# A nanobody against an Immunity protein 30 domain

The target is an Immunity protein 30 domain-containing protein from Bacillales.

Target sequence: MKLVEKLNSIFSMDDEVEKENAIEAIGDILEYGGLDTNEIIEGVNSLISYVVLEKNDTLKESILHTINNAIVYQNVAAEISLDVFIPYISSLKVEYLTYVISFLGFSGNHKYVPILETFLIHPSKEIQEAAKEALSEIKYRNSNIKE

Starting nanobody, numbered sequentially rather than by an antibody scheme: EVQLVESGGGLVQPGGSLRLSCAASGRTDSIRIMAWFRQAPGQEREFVAGIFLRPGTTLYADSVRGRFTNSRDNSKNTLYLQMNSLRAEDTAVYYCAAADWRGPFGISLASRYDYWGQGTLVTVSS

The two are predicted to dock like this:
Amino acid sequence: MKLVEKLNSIFSMDDEVEKENAIEAIGDILEYGGLDTNEIIEGVNSLISYVVLEKNDTLKESILHTINNAIVYQNVAAEISLDVFIPYISSLKVEYLTYVISFLGFSGNHKYVPILETFLIHPSKEIQEAAKEALSEIKYRNSNIKE
Amino acid sequence: EVQLVESGGGLVQPGGSLRLSCAASGRTDSIRIMAWFRQAPGQEREFVAGIFLRPGTTLYADSVRGRFTNSRDNSKNTLYLQMNSLRAEDTAVYYCAAADWRGPFGISLASRYDYWGQGTLVTVSS
């Protein structure tokens, strides 16, 4: 069963605890690998589409953590649909916002610089530092890649 | 239950190089991230470089990018920081840190780290 099909089944569950446990299990799979890269990209894009609409805070964090595992352990940040977050980014709680800021940084995509710069003056020190890290990562990747 | 021991600090002239080592021992199986932090006299502790150990993904503070390189020796369970083109502002006590951090991205935060070494002094002076 492909990752996208497995995720569709999980998000159709009624029981929030069962759904959360299943998402955490997907996170473990993405941590250890063994899936085809295109399957991972499609699955992560599905996770992004779900998480921006999710209202349950615990489940939202579990989904963001699962996306984070794919970015860290499978190195897919440049190839996933992070634009989906942009309309929602200003309304995210601090802990969720730090995930998204980091995702934008590891994508290496210069188009995210303007929105990340708005977070340099955010009331939360944690958000300010995350934005600095993300901006530094984008700047570095764009400077060195063209060489 | 994890112990971290830094070494390799010393006195070096501007433009010089130094390699720091952090030897990890104890129950290191669960450690997922390691990092170098530094603290200059009268300053707050700041992030220098960090690594997600299994994939080898490395982050650097903007002030050290292109000059400093993390690497590791899996056979010796040791993290290295190669510091090139050293400047006077690199003078600090350098700390190794480690954690089983499973939360959000952004390993630049000192609060992510459960285990800390005692530090090794780097002095960059003519």

Every structure and binding effect here is a computed estimate, and none has been measured.

## The CDR2 and CDR3 loops

Is the candidate with R54L, in the binder's CDR2, predicted to bind more or less avidly than the starting design? About equally. Neither settles into a reliable pose, so contacts cannot tell us what trading a charge for a hydrophobic group does here. We keep the starting design.

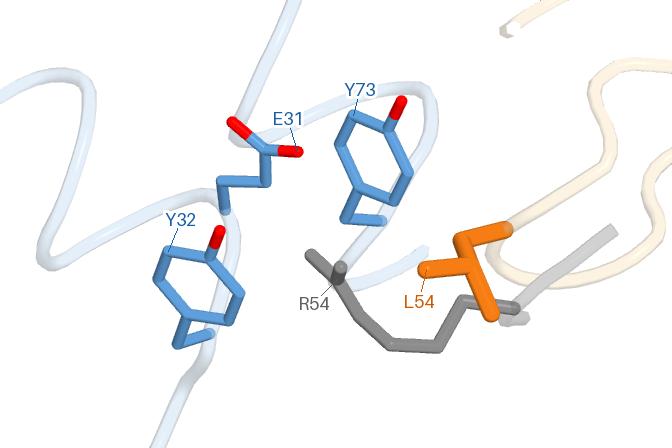
Binder mutation R54L near target E31, Y32 and Y73, with the old side chain gray, the new one orange and target residues blue. Here and below, any dashes link polar atoms that lie close in one sampled model; the description keeps to bonds found in a majority of the models.

Suppose I claim that G106V, in CDR3, would impair recognition of the target. True? No, predicted recognition improves greatly. The binder now has a well-defined pose, with its V106 resting against the target's A130. Valine offers a nonpolar surface that glycine lacks, and it may also steady the loop by restricting the backbone. This becomes the best design so far.

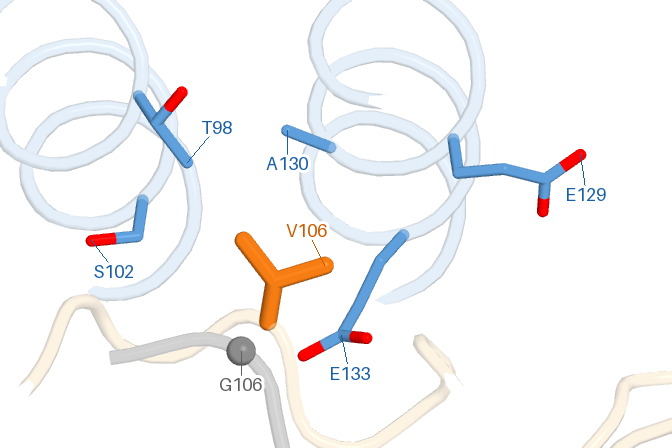
Binder mutation G106V with target S102, A130 and E133.

Would P55L, in CDR2, change binding? Yes, it is predicted to be far weaker. Leucine lies against the target's Y73 just as proline does, but contacts vanish elsewhere: binder E44 loses its salt bridge to target K125, binder L59 leaves target E137, and binder R65 loses its hydrogen bond to target S136. Perhaps proline's ring shapes the loop and so helps seat the whole binder. Proline stays.

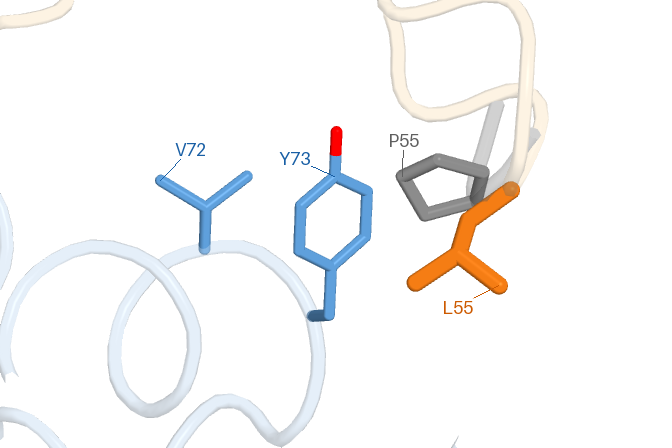
Binder mutation P55L with target V72 and Y73.

How would you describe the impact of V106M and S108H together, both in CDR3? Most likely strongly negative, as the model no longer finds a dependable pose. Before the change, binder V106 touches target A130, and binder S108 makes side-chain and backbone hydrogen bonds with target E133. Larger residues may not fit this close approach, though we cannot blame either alone. Both are dropped.

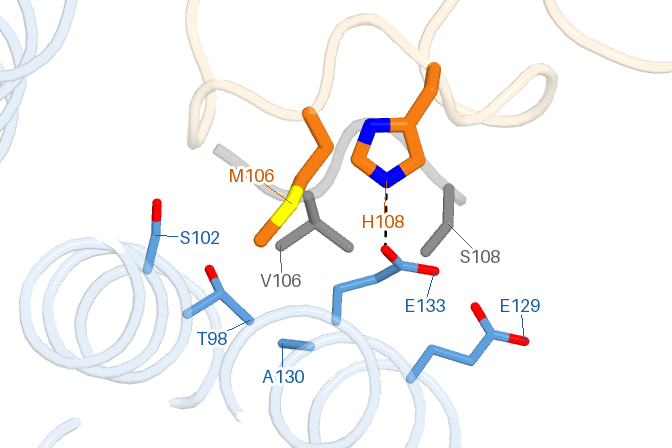
Binder mutations V106M and S108H with target E129, A130 and E133.

## Position 59 and the middle of CDR3

Do L59K in CDR2 and I107L in CDR3 make the association less stable? No, it is predicted to become more stable. Binder L59 only lies against the target's acidic E133 and E137. Lysine keeps both contacts, reaches target F106 and forms a salt bridge with E133. Binder position 107 keeps its backbone hydrogen bond to E133, while binder F105 trades target N68 for Y73. The new charge pair is a plausible cause, but the mutations are not tested apart. Both go into the best design so far.

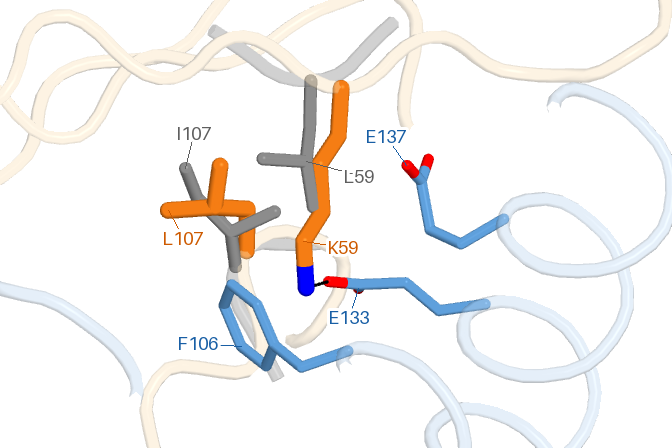
Binder mutations L59K and I107L with target F106, E133 and E137.

Do R102G and F105L, in CDR3, make the binder stickier? No, it is modelled as about equally sticky. Glycine gives up arginine's salt bridges to target E24 and E61 and only grazes target H65, which binder W101 now packs against and hydrogen-bonds to. Where phenylalanine touches target V72 and Y73, leucine touches N68, I71, V72 and F106. Gains may offset losses, and we keep neither mutation.

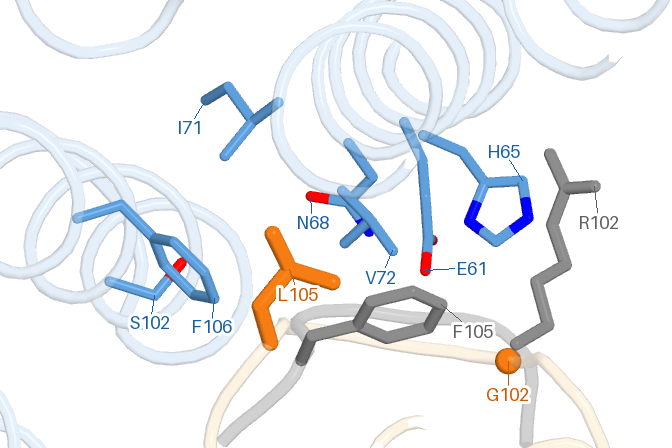
Binder mutations R102G and F105L with target E61, H65, V72 and F106.

Should we expect more or less avid binding with G103P and F105Y, also in CDR3? About the same. Binder position 103 only brushes the target as either residue. Tyrosine leaves target V72 and Y73 for T98 and Y99, adding a backbone hydrogen bond to target S102. Binder S108 gains packing with target E129, and binder S111 a hydrogen bond to target E126. The loop seems to find an alternative fit of similar quality, and the pair is set aside.

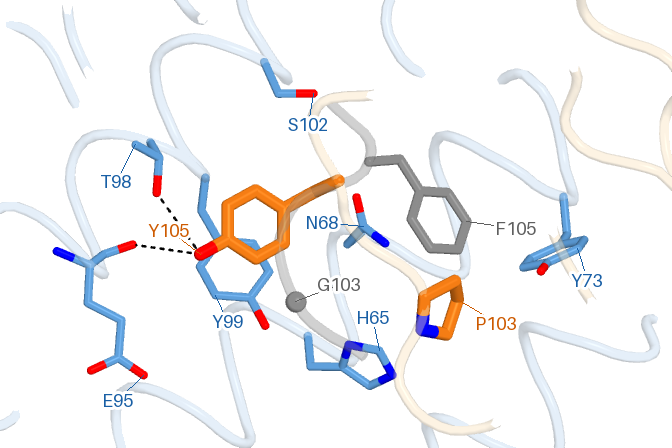
Binder mutations G103P and F105Y with target H65, Y73, T98 and Y99.

True or false: the CDR3 mutations P104L and L107E would impair recognition? True, and severely in the prediction, which loses any reliable pose. Binder P104 normally sits against target T98 and Y99, and the backbone of L107 hydrogen-bonds to target E133. Removing proline may loosen the loop, and a glutamate near E133 may be repelled. Either could be responsible, and both are discarded.

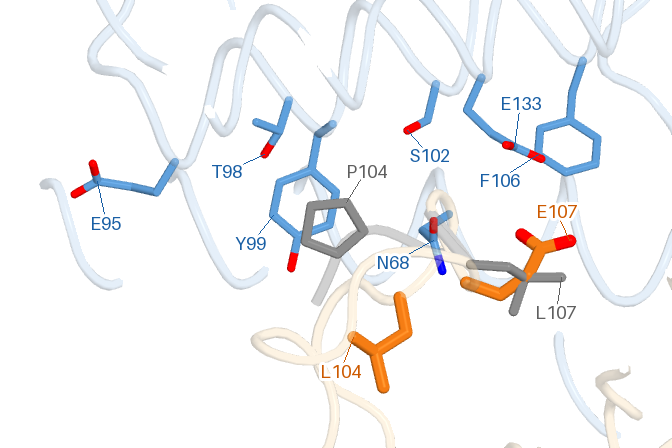
Binder mutations P104L and L107E with target T98, Y99 and E133.

Would K59R, in CDR2, bind any differently from the best design so far? Essentially no differently, by prediction. Arginine keeps lysine's contacts and forms salt bridges with both target E133 and E137. Binder F105 gains a backbone hydrogen bond to target S102, while binder F52 loses touch with target V72. Either long, positive side chain appears to suit this acidic spot, and lysine stays.

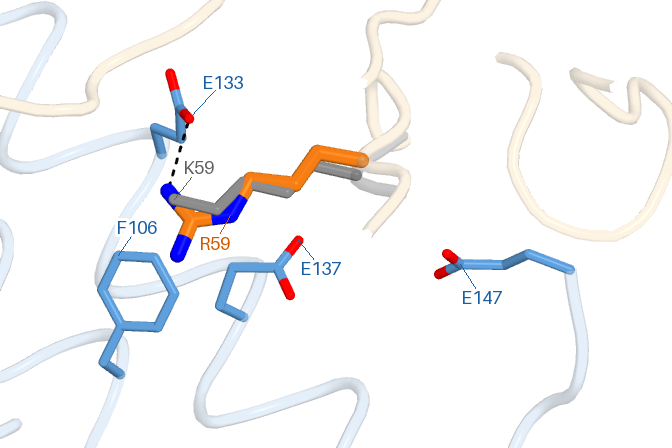
Binder mutation K59R with target F106, E133 and E137.

What impact would you expect from V106I, in CDR3? Negligible, most likely. Isoleucine keeps valine's contact with target A130 and extends to S102 and E133. Binder F105 picks up target F106, while binder F52 loses target V72. There seems to be room for one more carbon but no clear reward for it, so we retain valine.

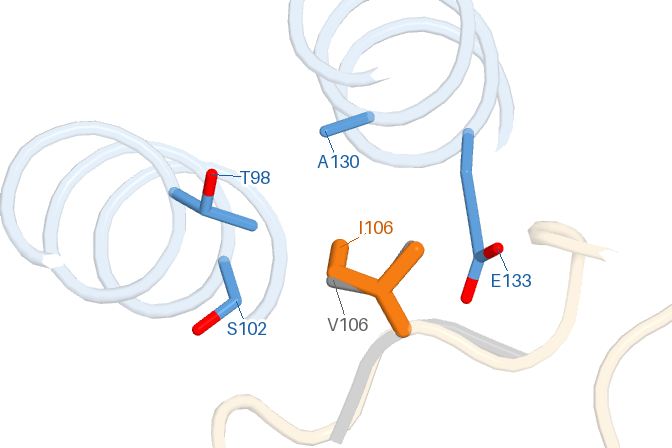
Binder mutation V106I with target S102, A130 and E133.

## CDR2 and the flanks of CDR3

Does P55E, in CDR2, make the association less stable? Yes, the model has it less stable. Glutamate still lies against target Y73, so the contacts do not explain the decline. Since leucine also fares worse here, the loss of proline's rigid ring is a likelier common cause than charge. The mutation is dropped.

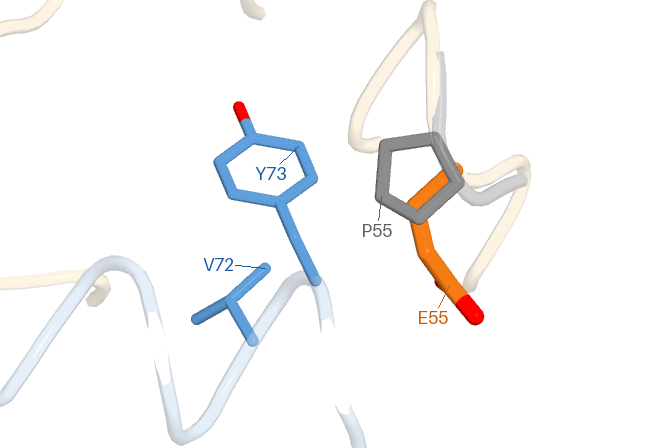
Binder mutation P55E with target V72 and Y73.

Does R112Y, in CDR3, make the binder stickier? No, predicted stickiness hardly moves. Tyrosine replaces arginine's salt bridge to target E126 with a hydrogen bond and packing against the same residue. Binder P55 and F105 gain contacts, while binder F52 loses target V72 and binder R102 loses its salt bridge to target E61. A neutral partner for E126 appears adequate, but arginine remains.

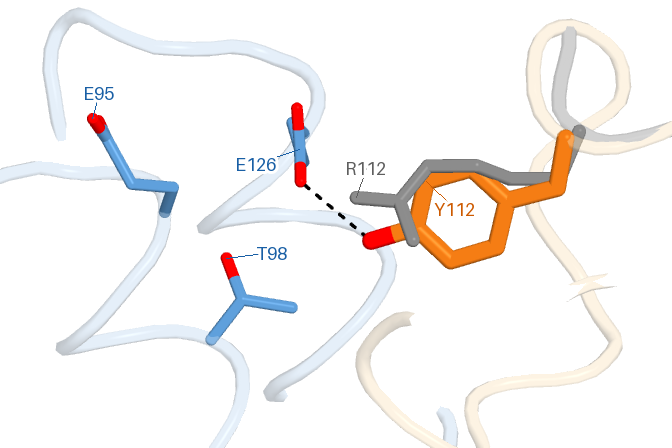
Binder mutation R112Y with target T98 and E126.

Can you tell me whether F52I, in CDR2, binds more or less avidly? More avidly, the prediction says. Isoleucine meets the same target residues as phenylalanine, V72 and F106, and binder F105 loses its contact with target Y73, so the contacts alone do not account for the gain. A smaller, branched side chain may fit this hydrophobic patch more comfortably. This is now the best design so far.

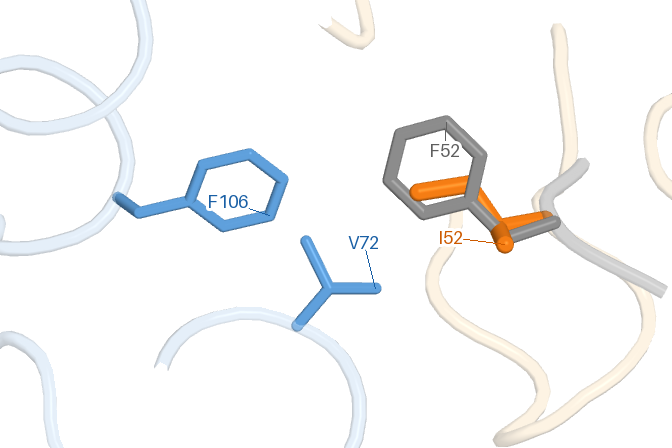
Binder mutation F52I with target V72 and F106.

Would it be true to say that R54L, made in this design, impairs recognition? No, predicted recognition holds steady. Binder R54 forms a salt bridge with target E31, hydrogen-bonds to its backbone and lies against target Y32 and Y73. Leucine merely skims Y73. Those lost contacts apparently contribute little, perhaps because water competes for exposed charges. With nothing gained, arginine stays.

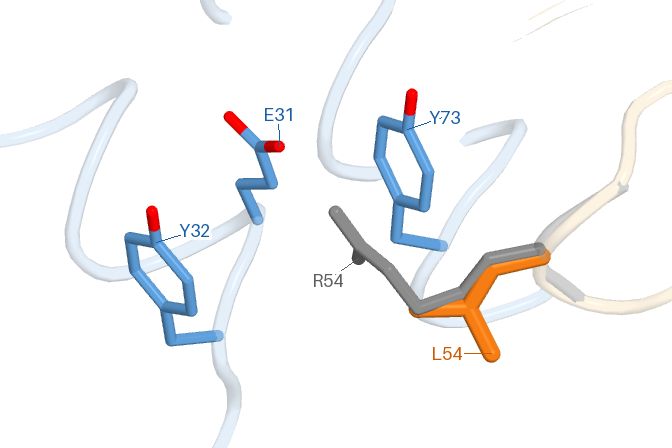
Binder mutation R54L with target E31, Y32 and Y73.

Would P104Q with F105H, in CDR3, alter binding? Yes, it is computed to be weaker. Glutamine makes no lasting contact where proline meets target T98 and Y99. Histidine moves onto those residues, hydrogen-bonding to T98 and abandoning phenylalanine's partners, target V72 and F106. New contacts from binder V106 to target T98 and binder S111 to target E126 do not compensate. Lost nonpolar packing or a looser loop could be the reason, and neither mutation is kept.

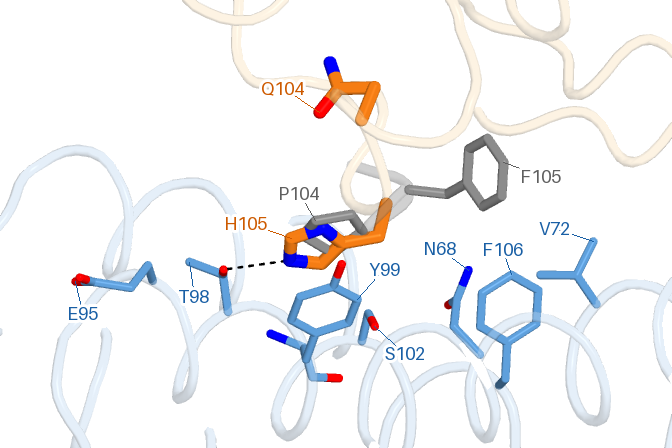
Binder mutations P104Q and F105H with target V72, T98, Y99 and F106.

## The acidic rim and CDR1

How would you describe the effect of L109T, in CDR3? Most likely negligible. Leucine lies across target E126 and E129, whereas threonine hydrogen-bonds to E129, and binder E44 gains a salt bridge with target K125. Polar contacts seem to serve about as well as packing here. Leucine is retained.

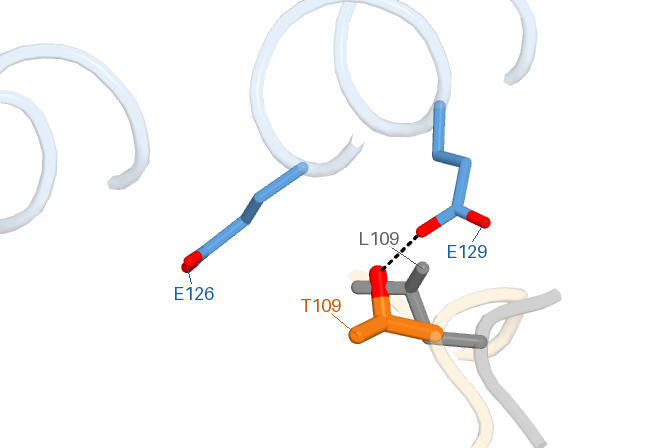
Binder mutation L109T with target E126 and E129.

Does R32V, in CDR1, destabilize the association? No, predicted stability is about the same. Arginine's salt bridge to target E31 and hydrogen bond to target Y73 give way to a glancing contact with Y73, while binder F105 gains target N68. As with binder R54, pairing with E31 appears individually dispensable. We keep arginine.

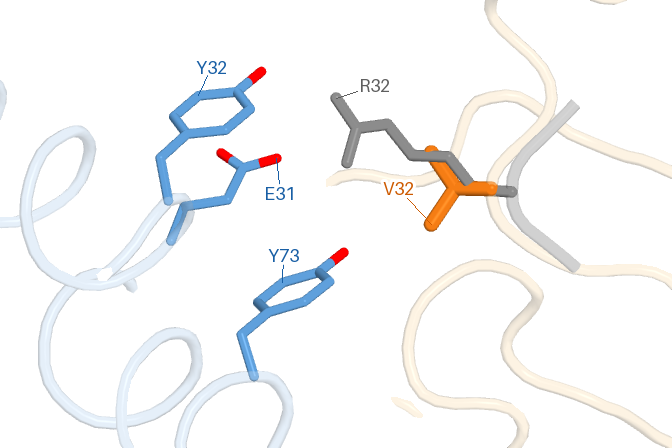
Binder mutation R32V with target E31, Y32 and Y73.

## What the target asks of a binder

The best design overall carries F52I, L59K, G106V and I107L. It has a confidently modelled interface and is predicted to bind far better than the starting design.

Final sequence: EVQLVESGGGLVQPGGSLRLSCAASGRTDSIRIMAWFRQAPGQEREFVAGIILRPGTTKYADSVRGRFTNSRDNSKNTLYLQMNSLRAEDTAVYYCAAADWRGPFVLSLASRYDYWGQGTLVTVSS

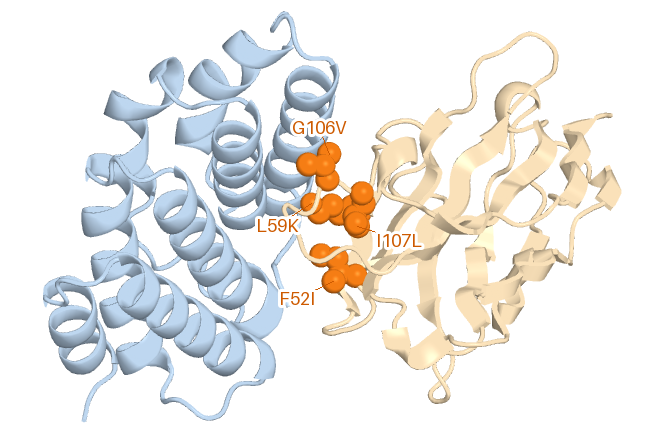
The whole final complex, with the target pale blue, the binder pale orange and side chains that differ from the start as orange spheres.

The predictions favor compact, branched hydrophobic residues at two binder positions: valine or isoleucine at 106 against target A130, and isoleucine at 52 against target V72 and F106, a patch shared with binder F105. They favor keeping binder P55 against target V72 and Y73, and probably binder P104 against target T98 and Y99, although P104 is only ever changed alongside another residue.

On the acidic side, they favor lysine or arginine at binder position 59, facing target E133 and E137, with the backbone of binder L107 and the small S108 hydrogen-bonding to E133. The framework lends support, with binder D62 and R65 reaching target S136, and R65 also meeting E137 and Y140. Binder positions 32, 54, 109 and 112 look more forgiving, and an extra contact does not by itself improve predicted binding.

The changes to avoid, on these predictions, are replacing binder P55, enlarging 106 and 108 together, making 104 and 105 both polar, and combining the loss of P104 with a negative charge at 107.